Engineer: The target is a bacterial cytoplasmic protein, possibly just one domain of it: MNNPDLAKISDLKVDQKNLYREEVITDMKFATIRQLIPVLPDGQRDDRRNILFFGHTQIVTPGGALPLQFEIDAKSLKQAMDLFPEAVKKAFEELVEEMKEAQRRSESRIVVPGTPPGGKIVMP

The starting minibinder is: SVIIEFYELQIGGSELVLKELAKKIKETKSPPAKAYWIRQYREELQNYKNYKEALAEQERREAQ

The two are predicted to dock like this:
């Protein structure tokens, strides 16, 4: 393909019906919440669409830090913060069940993401 | 080598994350939430490819 990305750039159009203002809120410790606020093309909030919340955290395990991502079923940031611990627990339990299922299937070994125990931050 | 082990660990972790994101894409019914998970999947797929390339380059360097 010769210069296909350049030829296609002029055809790019922003999808003005799916615009969100994305805000990242963190407690600088363990919680990160992405809040997706729907907006109209002029930047005002689109009240017809729901605000979405997604959480991100890491859990320290003997094998290292385990990243978790999940949707939080909330109507406000405060509610998202209140629900965050239970959402983490649910996401962790689901991940553990997926690892157990993979072992039972005898599929190609799936290496659980492992970083050095104890939160080591020195890379090899 | 420690460098190869580092890349192998990152690749294994990325495979797990991709598997979980693929599951979230299948299970999520809300179109905007599904689109969010698809975006996360695309970003992680690029990380995966980058680590695979880095591993191959390091193996070539150490094999002489």
């Amino acid at each position: 393909m010769n210069n296909p990305d350049l030829a296609k750039i002029s055809d790019l159009k922003v999808d003005q019906k799916n615009l969100y203002r994305e805000e990242v809120i963190t407690d600088m410790k363990f919680a990160t919440i992405r809040q997706l606020i729907p907006v109209l093309p002029d930047g005002q909030r689109d009240d017809r669409r729901n605000i979405l919340f997604f959480g991100h955290t890491q859990i320290v395990t003997p094998g290292g830090a385990l990243p978790l991502q999940f949707e939080i079923d909330a109507k406000s940031l405060k509610q998202a913060m209140d629900l965050f611990p239970e959402a983490v627990k649910k996401a962790f339990e689901e991940l553990v069940e997926e690892m157990k299922e993979a072992q039972r299937r005898s599929e190609s070994r799936i290496v659980v993401p492992g970083t050095p125990p104890g939160g080591k931050i020195v890379m090899p | 080598s420690v460098i190869i082990e580092f890349y192998e660990l990152q690749i294994g972790g990325s495979e797990l994350v991709l598997k979980e994101l693929a599951k979230k894409i299948k299970e999520t019914k809300s179109p905007p939430a599904k689109a969010y998970w698809i975006r996360q999947y695309r970003e992680e797929l690029q990380n995966y490819k980058n680590y695979k390339e880095a591993l191959a380059e390091q193996e070539r360097r150490e094999a002489q």

Analyst: Every structure and change in binding discussed here is a computer prediction rather than an experimental observation.

Engineer: What does P32->K do in the binder's second helix?

Analyst: The modelled interface deteriorates. P32 rests against target Y20 and L52, whereas the lysine variant has no reliable placement. A compact, nonpolar ring probably suits that patch better than a long, charged chain.

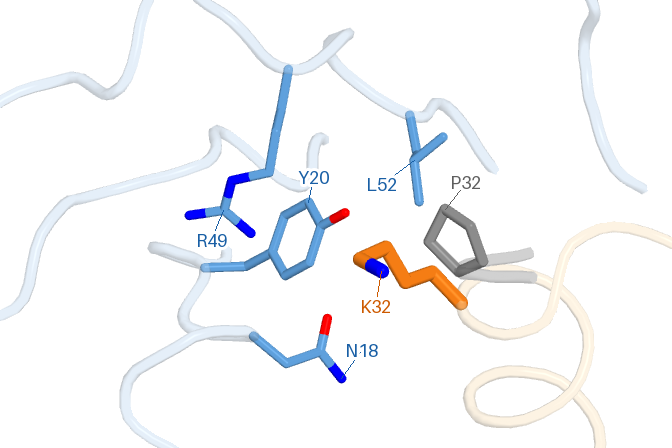
P32->K near target Y20 and L52, with the old side chain gray, the new one orange and target residues blue. Throughout, dashed lines are the polar contacts of just the one model drawn; the text follows the consensus of the predictions, so the two can differ.

Engineer: And G13->P, in the first helix?

Analyst: The modelled interface is about the same. G13 only grazes target P113, and proline finds no lasting contact. The binder shifts, and its K19 leaves target I110. The starting design remains the incumbent.

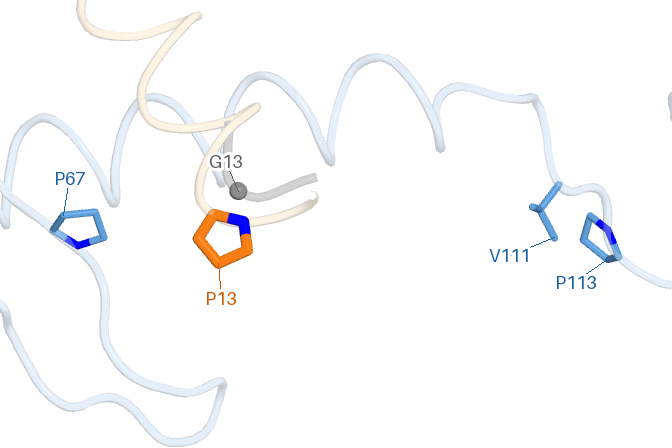
G13->P with target P67, V111 and P113.

Engineer: How does A33->G fare?

Analyst: It makes the modelled interface deteriorate. A33 lightly touches target L52, F54 and E71; with glycine, the binding pose is uncertain. Losing the methyl group may leave a gap or loosen the second helix.

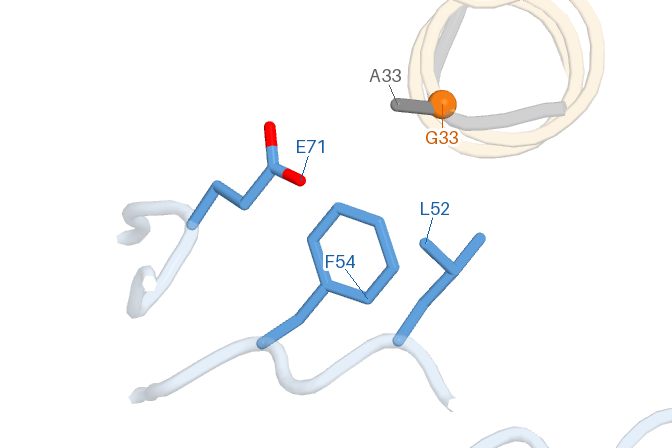
A33->G, overlaid on the earlier pose, with target L52, F54 and E71.

Engineer: What about V17->I?

Analyst: The modelled interface holds level. Valine brushes target P67 and Q69, while the longer isoleucine packs against P67. The pose moves and binder K19 again loses target I110, so the extra packing brings no net gain.

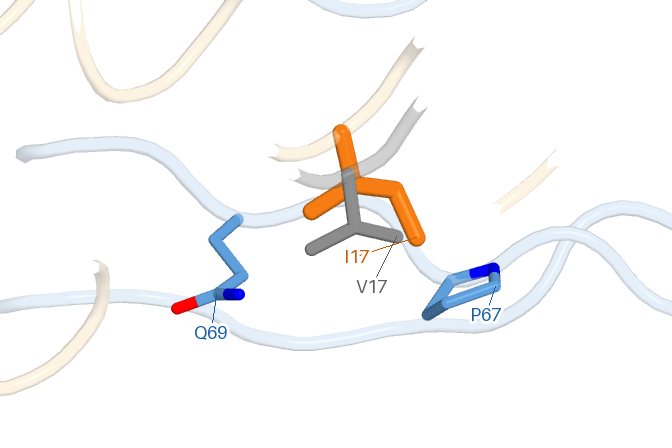
V17->I beside target P67 and Q69.

Engineer: Does K23->R change anything?

Analyst: The modelled interface barely changes. Either residue forms a salt bridge with target E98, suggesting that the positive charge matters more than its shape. Here too the binder shifts and its K19 parts from target I110.

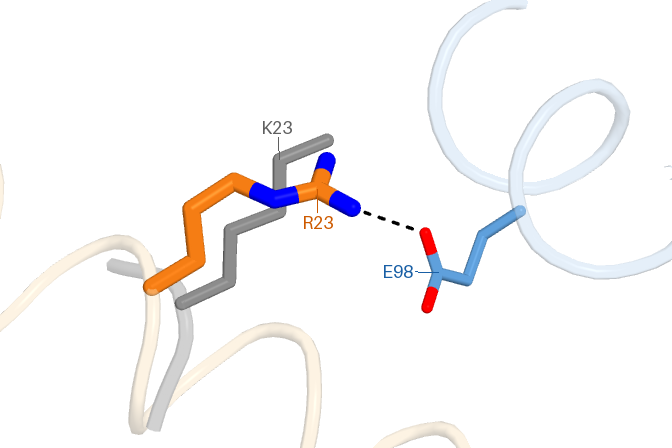
K23->R with target E98.

Engineer: What happens with L16->V?

Analyst: There is little difference in the modelled interface. Leucine lies against target L95 and P113; valine keeps L95 and trades P113 for M99, another nonpolar partner. The pose shifts, with the same loss of target I110.

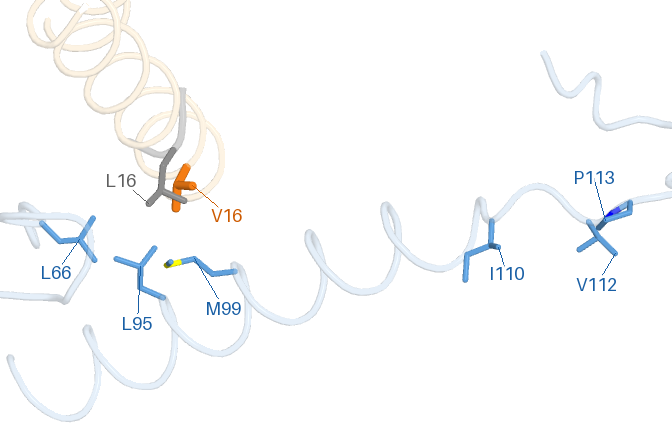
L16->V among target L66, L95, M99 and P113.

Engineer: How about V17->E?

Analyst: With that, the modelled interface deteriorates. Valine's light contact with target P67 and Q69 gives way to a complex that cannot be placed with confidence. Since isoleucine is tolerated, the likely problem is a charge beside the nonpolar proline ring.

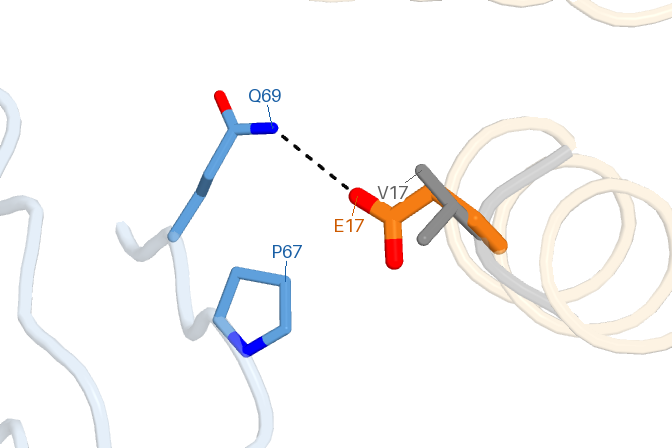
V17->E beside target P67 and Q69.

Engineer: And L21->H?

Analyst: The modelled interface deteriorates here. L21 only skims target Q69, yet histidine leaves the pose in doubt. So faint a contact does not explain the result; leucine may help support the binder's own fold.

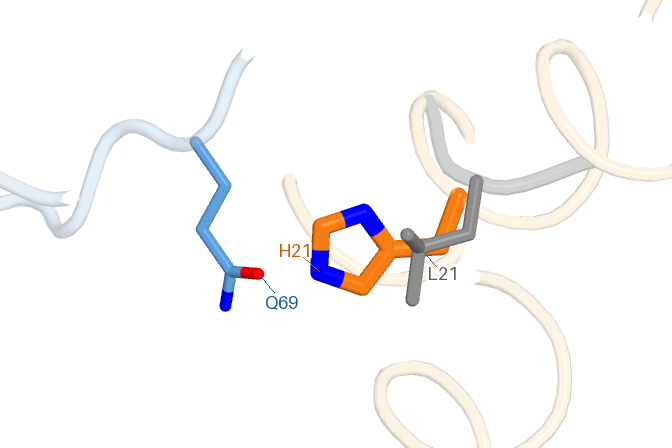
L21->H near target Q69.

Engineer: What comes of F6->Y/G13->E?

Analyst: Together they make the modelled interface deteriorate. F6 sits against target M123 and G13 grazes P113, but the variant has no dependable pose. Both substitutions add polarity near nonpolar residues, and neither can be blamed individually. The incumbent is still the starting design.

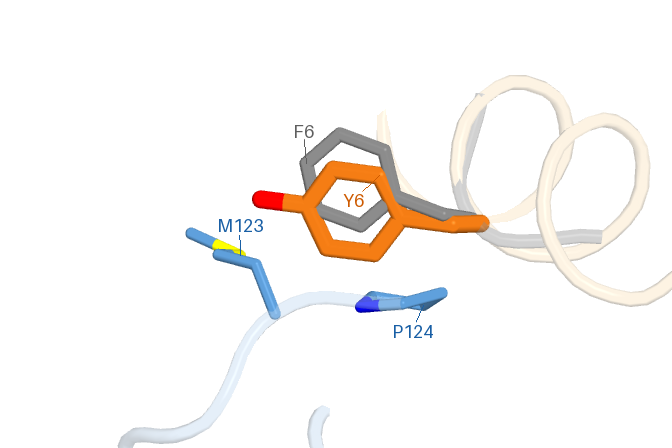
F6->Y, overlaid on the earlier pose, with target M123 and P124.

Engineer: What does A33->S do?

Analyst: The modelled interface improves, making this the incumbent. Where alanine lightly touches target L52, F54 and E71, serine hydrogen-bonds to E71. It apparently supplies a polar partner with little added bulk, which glycine cannot do. As the pose shifts, binder K19 leaves target I110 and approaches the similarly charged R105.

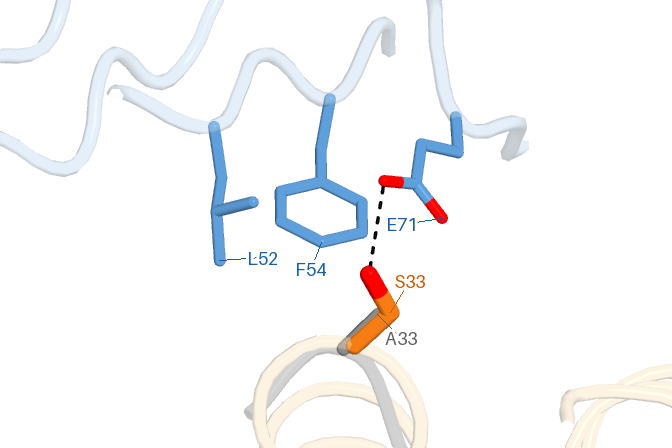
A33->S with target L52, F54 and E71.

Engineer: With S33 in place, what about E20->L?

Analyst: This substitution improves the modelled interface and is carried forward. Binder E20 packs against target L95 but puts negative charge near E98. Leucine contacts both, presumably gaining by removing the repulsion and adding nonpolar surface. In the shifted pose, binder L16 also reaches target E98, and binder K24 forms a salt bridge with target E94.

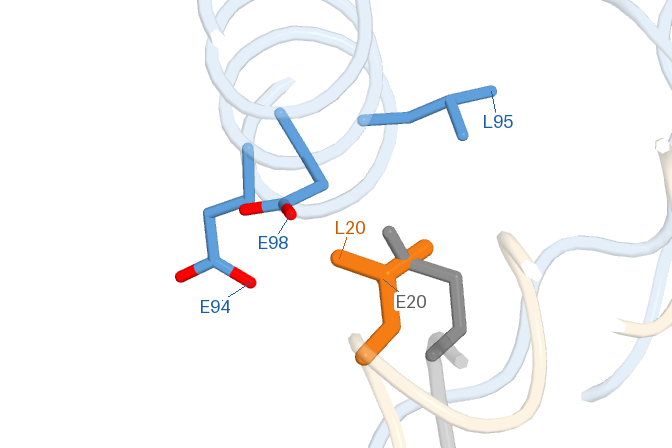
E20->L with target E94, L95 and E98.

Engineer: How does L16->I compare with that incumbent?

Analyst: The modelled interface improves, so I16 stays. By now leucine touches target L95, E98 and M99. Isoleucine gives up L95 for A102, and the binder moves so that its L20 also meets target E94. The different branching may fit this target helix better, although valine, also branched near the backbone, makes no difference in the starting design.

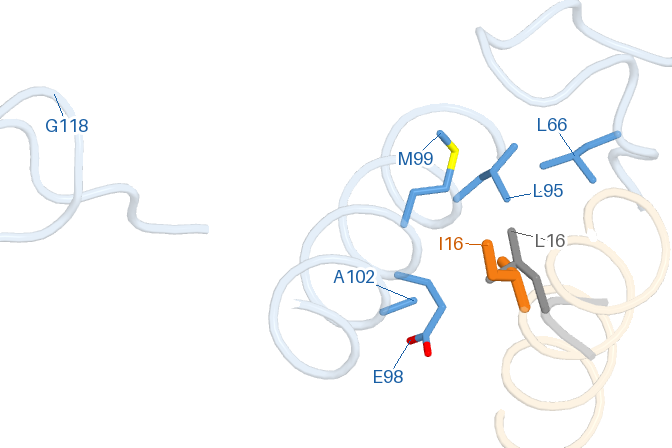
L16->I among target L95, E98, M99 and A102.

Engineer: And W37->V, in the second helix?

Analyst: The modelled interface deteriorates sharply. Tryptophan spreads across target F54, Q69, F70 and E71, and with valine no trustworthy pose emerges. Such a small side chain probably cannot cover that stretch of strand surface.

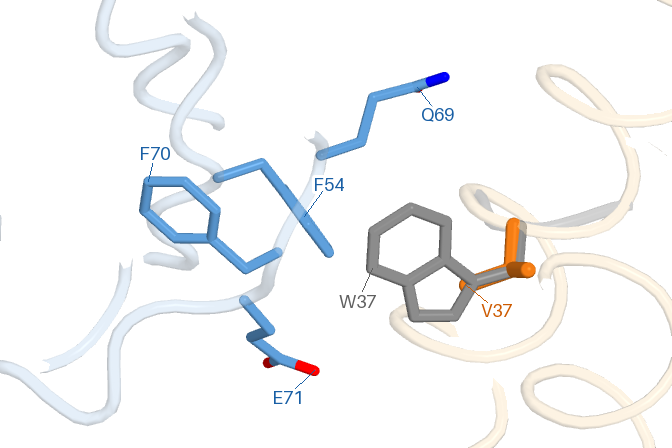
W37->V, overlaid on the earlier pose, with target F54, Q69, F70 and E71.

Engineer: What is the effect of F6->K/K19->R?

Analyst: The pair improves the modelled interface and joins the incumbent. At this stage, neither phenylalanine nor lysine at binder position 6 holds a steady target contact. R19 keeps lysine's packing against target E98 and stays near R105, but loses the salt bridge to E98. These contacts do not account for the gain, and neither substitution can take the credit alone.

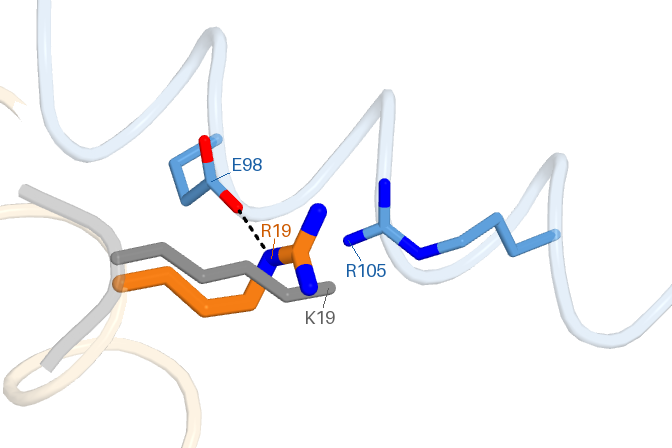
K19->R with target E98 and R105.

Engineer: How does W37->L fare?

Analyst: The modelled interface deteriorates, though less than with valine. In place of tryptophan's broad contact, leucine merely grazes target Q69. Binder K24 also loses its hydrogen bond to the backbone of Q69, and binder Q40 loses its own bond to that residue. The large ring seems to seat its neighbours as well.

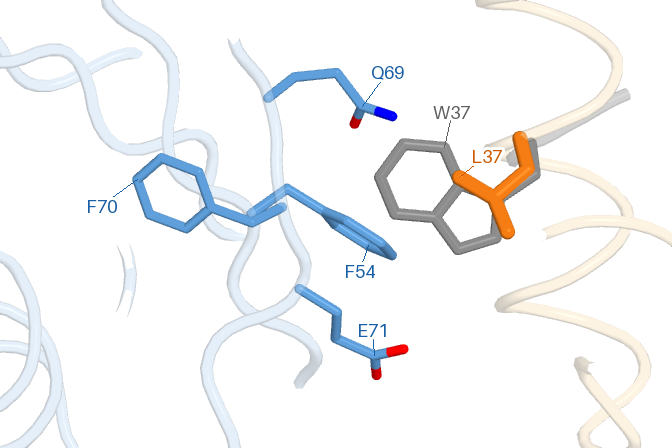
W37->L with target F54, Q69, F70 and E71.

Engineer: What about Y36->E?

Analyst: It causes the modelled interface to deteriorate. Tyrosine lies against target R34, L36 and F54. Glutamate keeps the latter two contacts and forms a salt bridge with R34, but sits near the negative target E22. Binder K24 and Q40 lose their hydrogen bonds to target Q69. The new ion pair apparently cannot offset the repulsion and the missing ring.

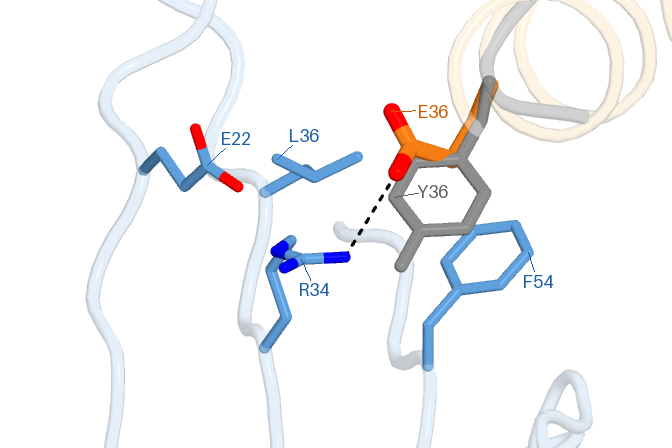
Y36->E among target E22, R34, L36 and F54.

Engineer: And L9->M/Q10->L?

Analyst: The modelled interface is essentially unchanged, so the incumbent stands. L9 packs against target loop residues P62 and G63, while methionine keeps only G63. Q10 brushes G63, and its replacement has no persistent contact. This edge of the interface seems forgiving.

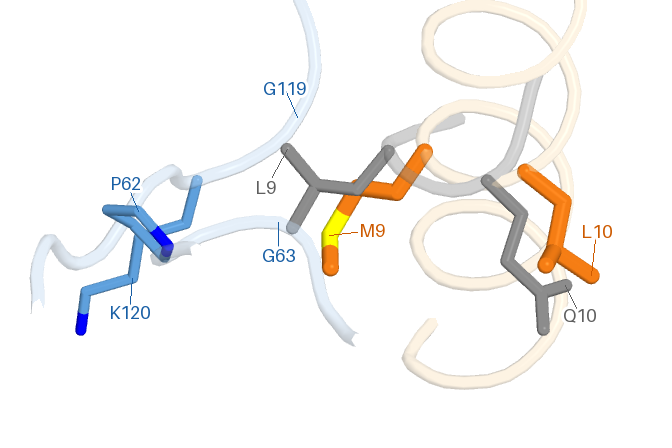
L9->M/Q10->L near target P62 and G63.

Engineer: Which design is best overall?

Analyst: The one carrying F6->K/L16->I/K19->R/E20->L/A33->S. Its modelled interface is confidently predicted and greatly improved over the start.

Its sequence is: SVIIEKYELQIGGSEIVLRLLAKKIKETKSPPSKAYWIRQYREELQNYKNYKEALAEQERREAQ

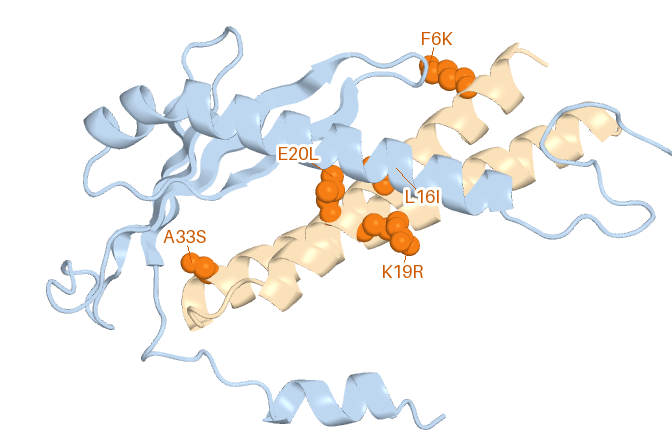
The final complex, with the target pale blue, the binder pale orange and side chains that differ from the start as orange spheres.

Engineer: So what does this target want from a binder?

Analyst: Against the target's strands, the predictions favor large aromatics on the binder's second helix: W37 over target F54 and Q69 to E71, and Y36 over target R34, L36 and F54. Beside them, they favor compact P32 against target Y20 and L52, and a small hydrogen-bond donor, S33, for target E71. Binder R39 pairs with target E22, and binder Q40 bonds to target Q69, though neither is varied here.

On the first helix, they favor nonpolar I16 and L20 against the target helix bearing L95, E98 and M99, with valine or isoleucine at 17 beside target P67. Positive side chains complement that acidic helix: binder K23 pairs with target E98 and E101, and binder K24 with target E94.

The predictions argue against glutamate at binder positions 17, 20 and 36, lysine at 32, glycine at 33, histidine at 21 and, above all, shrinking W37.